The target is peptide methionine sulfoxide reductase MsrA from Actinomycetota.

Target sequence: MSHTAYFATGCFWGAERRFWQLAGVIQTSVGYMGGNKPDPTYKEVCTGTTNHAEIVEVIYDPDQISYERLLAEFWVMHDPTSLNKQGGDIGSQYRSAIFTTSAQQMDKTLESKSIYQTELTKNGMDEIVTQISPASGITYWLAEEYHQKYLIKNPNGYDCHSSTGVAYPLLTSSTNE

Starting minibinder sequence: SIYDMLEKIIEEIKEDAPDMTDEQIKIMLININGGELRMFLIHEFGLSESEVEEIKELLEEFQ

This is the structural model for those sequences.
């Protein structure tokens, strides 16, 4: 039985690639979530007036990859202390966010935030500003086909490179799990 | 000309998103600092790197 996770790390082109490369991820798509405009276009979202975030929808097999493993990847692939921007991508659509699809995802998200905040603080970084909300009652709007699998279609395309450089403890463990 | 190019960009955005005001479009274009939005506009309108910089400079004059 597959599960669904929603992650916003800024530019969804590089983020989608990071997730689809993980073993146990069945499918990804990119879209818009968390704002008030139904059926938004990319151009509308880029005005910042819809309050939508760029989102990667991750469909995964929980028997092959844990939500905790997805969270570890989420934290290290971007700068979660960057409010309403990610690197040179400026606007609320590039904010850090997690929309949880179960109470279990919420519990694990909050635990992982506490873990990563501890590591950020040890390295002199700021507080995590990631929006963490239940997905219940929030529609995921699929983005235009141009945006799906963008870095397969455009191998020399823009790849988001922002990160804190701070590892998540599971990624620094000798167990490699 | 660069201001003709900017006008065409604004017109095409309004065609795809008719609910956007001129001010919303200008805000979007003023924020063309990042790679995603920049590459989308380059791809959509065929701009060169130097044309992007000229558009940014022109937009700064409107502030």
């Amino acid at each position: 039985m597959s599960h669904t996770a929603y992650f916003a790390t800024g530019c969804f082109w590089g983020a989608e690639r990071r997730f689809w490369q993980l073993a146990g991820v069945i499918q990804t798509s990119v879209g818009y979530m968390g704002g008030n405009k139904p059926d938004p276009t990319y151009k509308e979202v880029c005005t910042g007036t819809t309050n939508h975030a760029e989102i990667v929808e991750v469909i995964y097999d929980p028997d092959q990859i844990s939500y905790e493993r997805l969270l570890a990847e989420f934290w290290v692939m971007h700068d979660p202390t960057s409010l309403n921007k990610q690197g040179g991508d400026i606007g609320s659509q590039y904010r850090s966010a997690i929309f949880t699809t179960s109470a279990q995802q919420m519990d694990k998200t909050l635990e992982s935030k506490s873990i990563y905040q501890t590591e950020l603080t040890k390295n002199g970084m700021d507080e995590i500003v990631t929006q963490i909300s239940p997905a219940s009652g929030i529609t995921y709007w699929l983005a235009e086909e141009y945006h799906q699998k963008y870095l397969i279609k455009n191998p020399n395309g823009y790849d988001c490179h922002s990160s804190t450089g701070v590892a998540y403890p599971l990624l620094t463990s000798s167990t490699n799990e | 000309s660069i201001y003709d190019m900017l006008e065409k960009i604004i017109e095409e955005i309004k065609e795809d998103a008719p609910d956007m005001t001129d001010e919303q479009i200008k805000i979007m274009l003023i924020n063309i600092n990042g790679g995603e939005l920049r590459m989308f506009l380059i791809h959509e309108f065929g701009l060169s790197e130097s044309e992007v910089e000229e558009i940014k400079e022109l937009l700064e004059e409107f502030q």

All structures and effects described here are computed from models of the binding interface, not measured.

The first candidate, D16E/E44R, is a predicted loss. In the starting design, binder D16 on helix 1 and binder E44 on helix 3 both form salt bridges with target K43. After the swaps, the model cannot place the binder reliably. Arginine puts a positive charge beside the lysine, a plausible cause, but the longer acid at position 16 could also contribute.

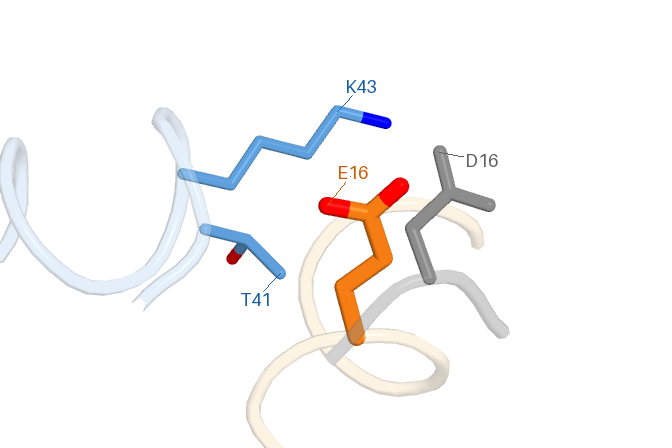
D16E is shown near target T41 and K43, with the old side chain in gray, the new one in orange and target residues in blue. In every panel, a dashed line is a polar contact in that particular model; the discussion ignores those that don't recur across predictions.

E36Q leaves the prediction essentially unchanged. Binder E36, on helix 3, sits among target C11, F12, W13, Y42, Y94 and Y158, hydrogen bonding to Y42, Y94 and the F12 backbone. It also lies close to the like charge of target E54. Glutamine keeps most of these contacts and turns that mismatch into a hydrogen bond, but lets go of F12, while binder M39 slips off target Y158. These changes may cancel out. The starting sequence remains the working design.

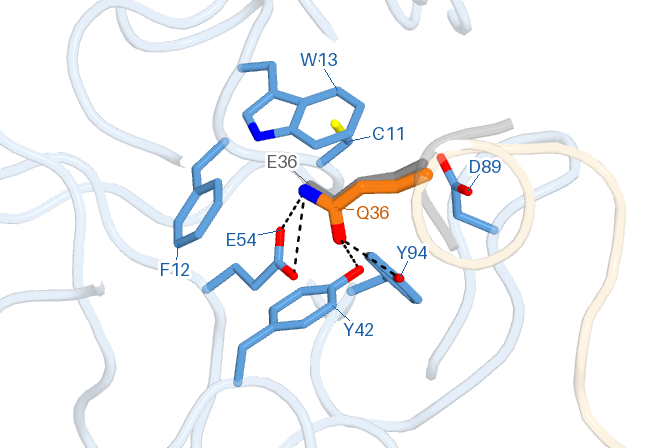
E36Q is shown among target C11, F12, W13, Y42, E54, D89 and Y94.

With I13V/E44K, the result is a predicted loss. Binder I13, on helix 1, rests against target K43, and valine would have less reach. Lysine at binder position 44 replaces an attraction to K43 with a likely repulsion. No dependable arrangement of the complex emerges, and the two effects cannot be separated.

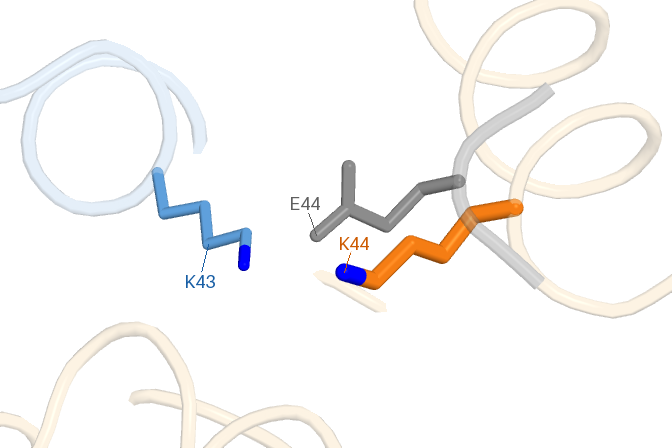
The E44K swap is shown beside target K43.

G35A also brings a predicted loss. Binder G35, at the start of helix 3, hydrogen bonds through its backbone to target D89. Alanine could in principle make the same bond, yet the binder's placement becomes uncertain. The backbone may lie too close to the target to admit a methyl group, or may need a shape that only glycine adopts easily.

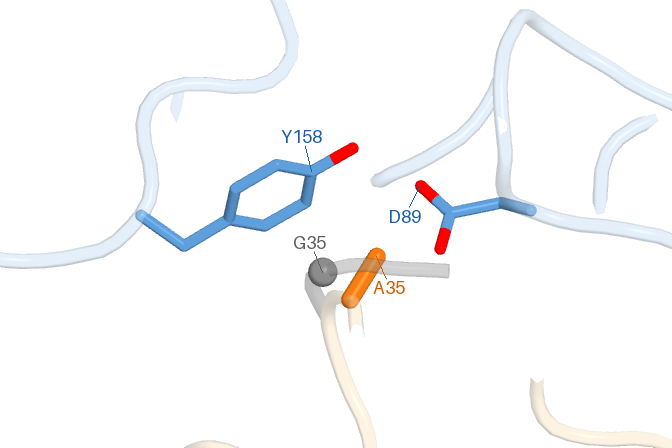
G35A is shown with target D89 and Y158.

Next, G35Y/E44H gives a predicted loss. It puts a large ring where binder G35 approaches target D89 and removes an acid that pairs with target K43. The model again finds no convincing fit. Crowding at position 35 would agree with the alanine result, though the histidine may share the blame.

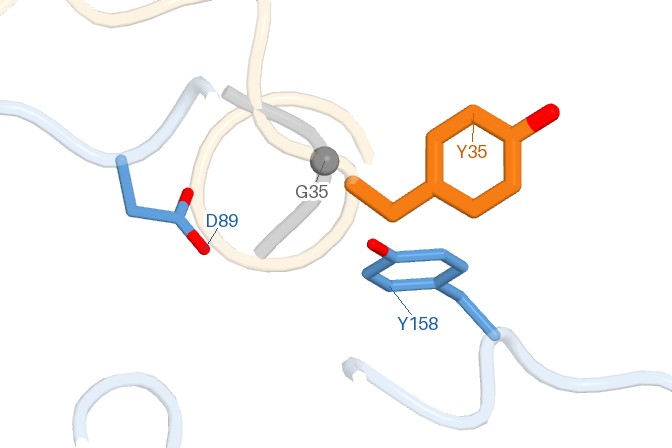
The G35Y swap is shown with target D89 and Y158.

The pair E36Q/F40D comes out as a predicted loss, with no trustworthy model of the complex. Binder F40, on helix 3, lies against target Y42, K43, Y146 and H147. Since E36Q alone is neutral, F40D is the likelier cause: a short, charged side chain is a poor substitute for a ring in this largely aromatic patch.

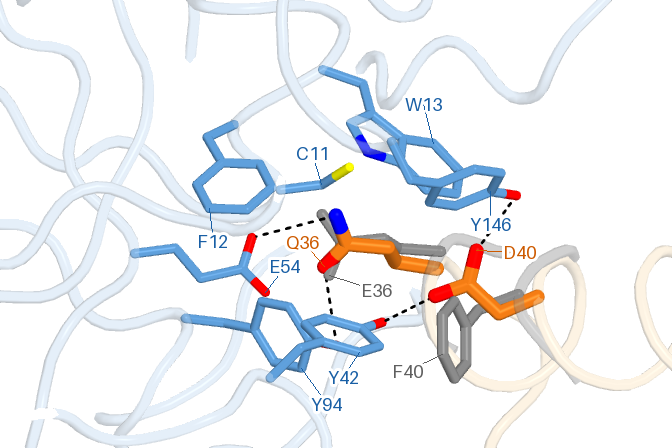
E36Q/F40D is shown with target C11, F12, W13, Y42, E54, Y94 and Y146.

M39E produces a predicted gain. The methionine on binder helix 3 touches target W13 and Y158. Glutamate keeps both, extends to Y150 and G157, and hydrogen bonds to Y150 and the Y158 backbone. Binder H43 also gains a hydrogen bond to target Y150, although binder E36 loses its hold on target F12. This edge of the site appears to reward a side chain that can both pack and accept hydrogen bonds. M39E enters the working design.

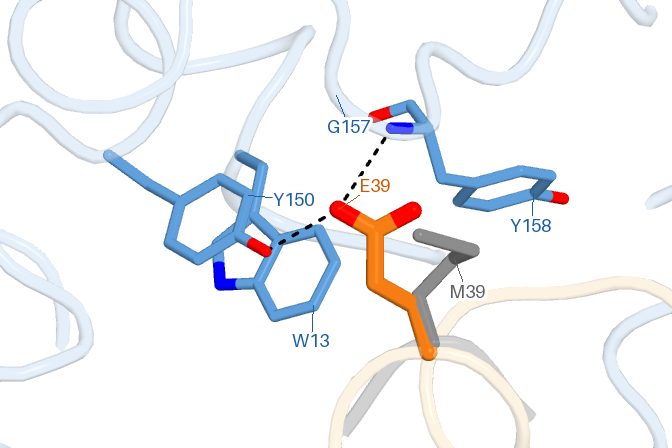
M39E is shown with target W13, Y150, G157 and Y158.

For E36Y, the predicted loss is large. The binder's glutamate fits between target C11, W13 and Y158 and hydrogen bonds to Y42 and Y94. With tyrosine, the binder has no reliable position on the target. The pocket probably has room for a slim polar side chain, such as glutamate or glutamine, but not for a rigid ring.

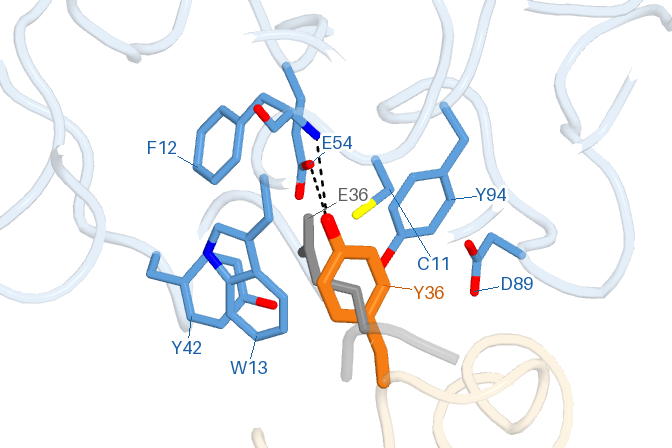
E36Y is shown among target C11, F12, W13, Y42, E54, D89 and Y94.

E36M/E44K is likewise a large predicted loss, and the binding mode is left unresolved. Methionine is slim, but cannot reproduce the hydrogen bonds from binder position 36 to target Y42 and Y94. The lysine again puts a positive charge near target K43. Either swap, or both, could be responsible.

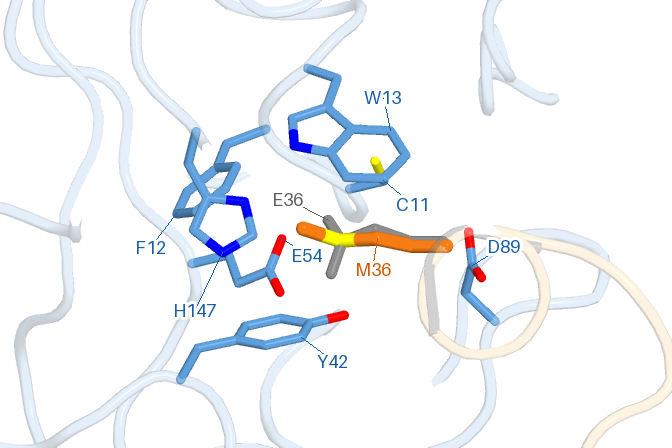
The E36M swap is shown among target C11, F12, W13, Y42, E54, D89 and H147.

A predicted loss follows from D16L. Binder D16 gives up its salt bridge to target K43, and the leucine simply leans on target K43 and E44. Binder M20 loses contact with target E44, and binder M28 with K43. Binder N31 now touches target I90, and binder D19 no longer sits by the like charge of target E44, but these changes apparently do not make up for the lost charge pair and packing.

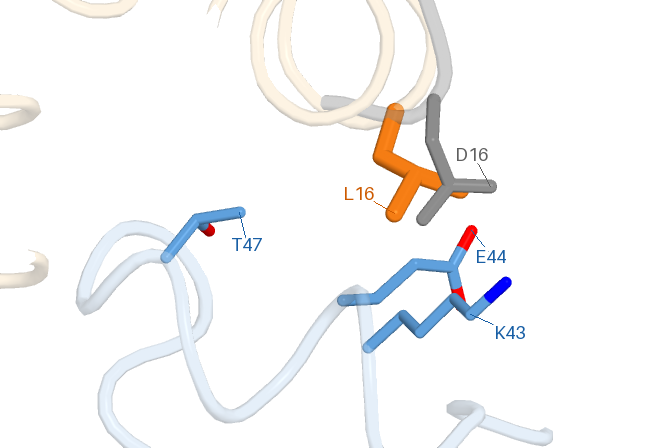
D16L is shown with target K43, E44 and T47, with the old binder superimposed on the new pose.

F45Y yields a predicted gain. The phenylalanine on binder helix 3 has no consistent contact with the target, whereas tyrosine's added hydroxyl hydrogen bonds to target K43. The salt bridges from binder D16 and E44 to that lysine drop out in this model, so the tyrosine seems to take over as its partner. It may help that the new bond comes from a relatively rigid side chain. The working design now carries M39E/F45Y.

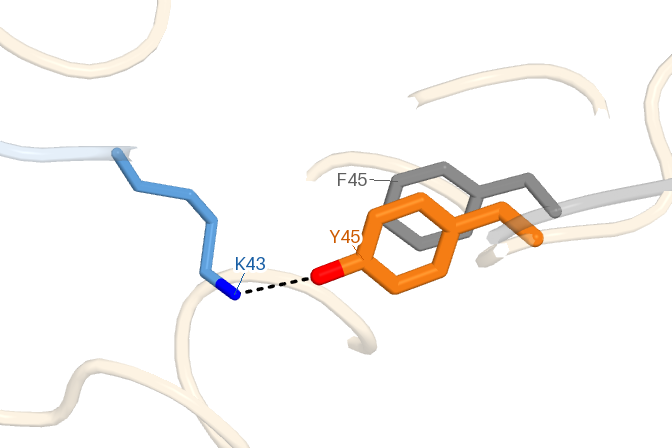
F45Y is shown beside target K43.

The candidate K8D/E54A is a predicted gain too. Binder position 8 is on helix 1 and binder position 54 is on helix 4, and neither makes lasting contact with the target before or after. The contacts do not explain this result, and neither swap can be credited alone. Both join the working design.

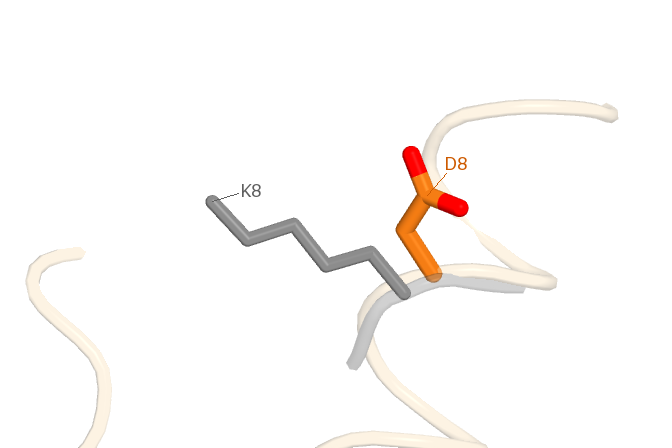
The K8D swap is shown, with no target residue close enough to be drawn.

D16Y/F40M leads to a large predicted loss. The salt bridge from binder D16 to target K43, present again in the working design, gives way to tyrosine packing on target K43 and E44. Methionine at position 40 only grazes target Y42 and C46, where phenylalanine covered Y42, K43, Y146 and H147. The binder shifts, pulling its M20 off target K43 and E44 and its I27 off target T47. Each swap removes a contact that looks useful, so their shares are unknown.

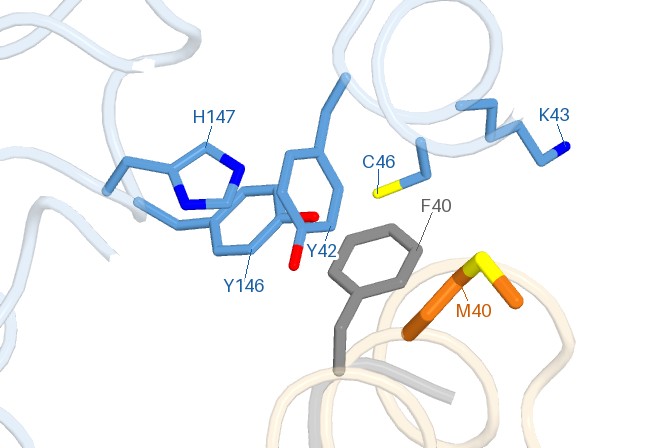
The F40M swap is shown with target Y42, K43, C46, Y146 and H147.

I13T/F40L also shows a large predicted loss. Threonine at binder position 13 still touches target K43. Leucine at position 40 keeps target Y42 and Y146 but no longer reaches K43 or H147. Binder H43 and E44 stop packing against target Y146, and binder N33 loses its hydrogen bond to the target I90 backbone. The contact changes point more to the leucine than to the threonine.

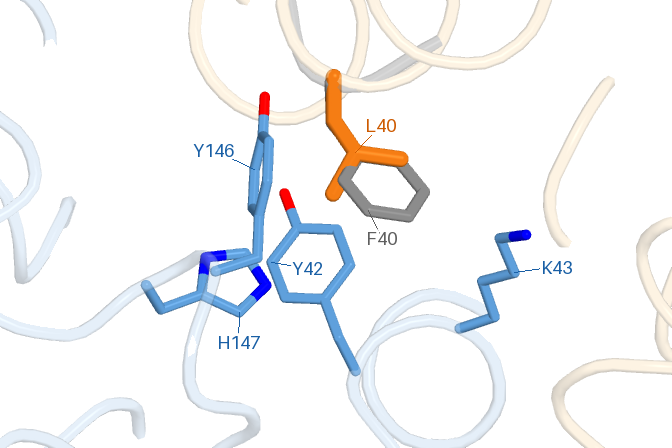
The F40L swap from I13T/F40L is shown with target Y42, K43, Y146 and H147.

On its own, F40L is still a large predicted loss, so I13T is not needed for the drop. Leucine again holds only target Y42 and Y146, and both the binder N33 hydrogen bond and the packing of binder E44 on Y146 disappear. Binder E36 regains target F12 and binder E44 regains its salt bridge to K43, without rescuing the design. Being hydrophobic is apparently not enough here, and the broad, flat ring seems necessary to span the patch.

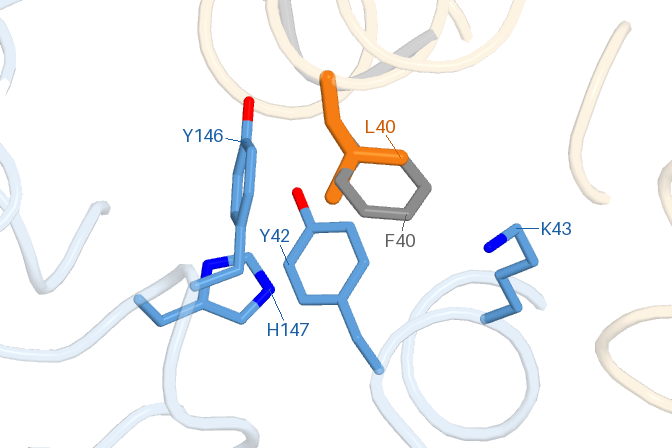
F40L alone is shown with target Y42, K43, Y146 and H147.

M20Q causes a large predicted loss. Binder M20, in the loop after helix 1, lies across target K43 and E44. Glutamine turns instead to target T47 and T49 and hydrogen bonds to both. Binder I27 leaves target T47, binder M28 leaves K43, and binder N33 loses its bond to the I90 backbone. Binder D16, A17 and E44 pick up contacts around target K43 and E44, but not enough to compensate. The methionine probably supports a run of nonpolar packing that exposed hydrogen bonds cannot replace.

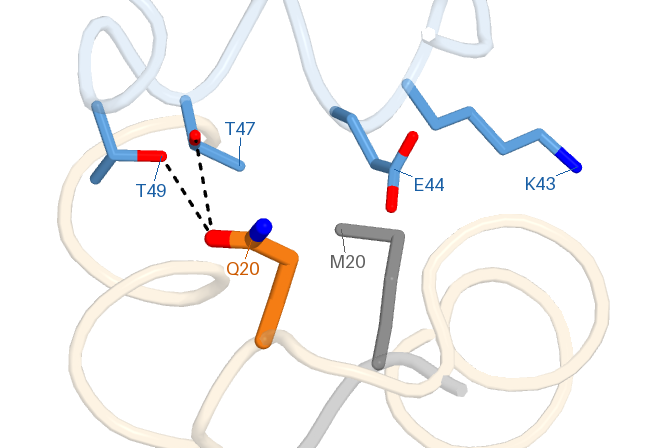
M20Q is shown with target K43, E44, T47 and T49.

A17D makes no appreciable difference to the prediction. Alanine, in the same binder loop, only brushes target K43. Aspartate forms a salt bridge with it and a hydrogen bond to target T41, while binder N33 loses its bond to the target I90 backbone. That trade may be even, or K43 may already have enough partners. The swap is not kept.

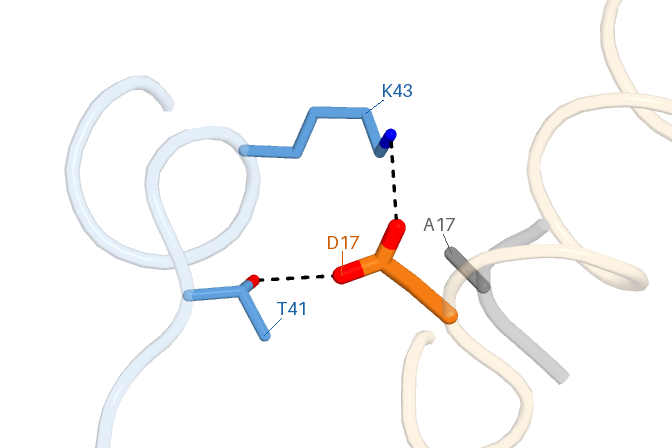
A17D is shown with target T41 and K43.

The best design overall carries K8D/M39E/F45Y/E54A. It is a large predicted gain over the start, and its interface is modelled with confidence.

Final minibinder sequence: SIYDMLEDIIEEIKEDAPDMTDEQIKIMLININGGELREFLIHEYGLSESEVEAIKELLEEFQ

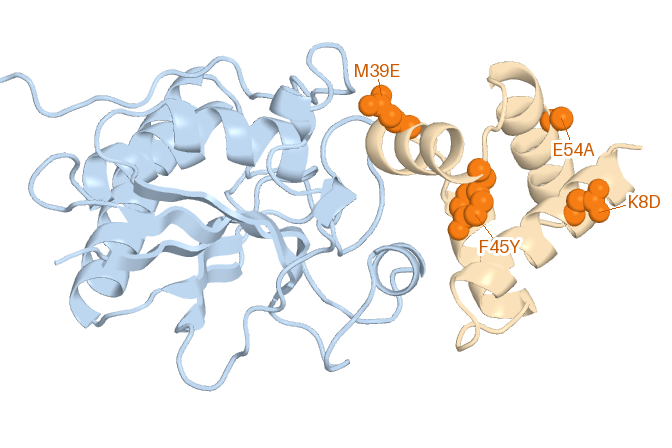
The whole final complex is shown with the target in pale blue, the binder in pale orange and the side chains that differ from the start as orange spheres.

For this target, the predictions favor a binder whose helix 3 fits closely into the aromatic site. Binder position 35 does best as glycine, with its backbone bonded to target D89. Position 36 suits a slim polar side chain that hydrogen bonds to target Y42 and Y94: glutamate, or glutamine as tested in the starting design. Position 39 favors glutamate, reaching target Y150 and the Y158 backbone. Position 40 favors phenylalanine across target Y42, K43, Y146 and H147.

Target K43 is the other focus. The models favor aspartate at binder position 16 and tyrosine at 45 as its polar partners, with methionine at 20 packed alongside. They argue against a side chain at 35, a ring at 36, a smaller or nonaromatic residue at 40, and trading the acid at 16 for leucine or the methionine at 20 for glutamine. A positive charge at binder position 44 also looks unfavorable, though it is only tested alongside other swaps. Added hydrogen bonds or salt bridges bring no assured predicted gain, particularly when they displace existing packing.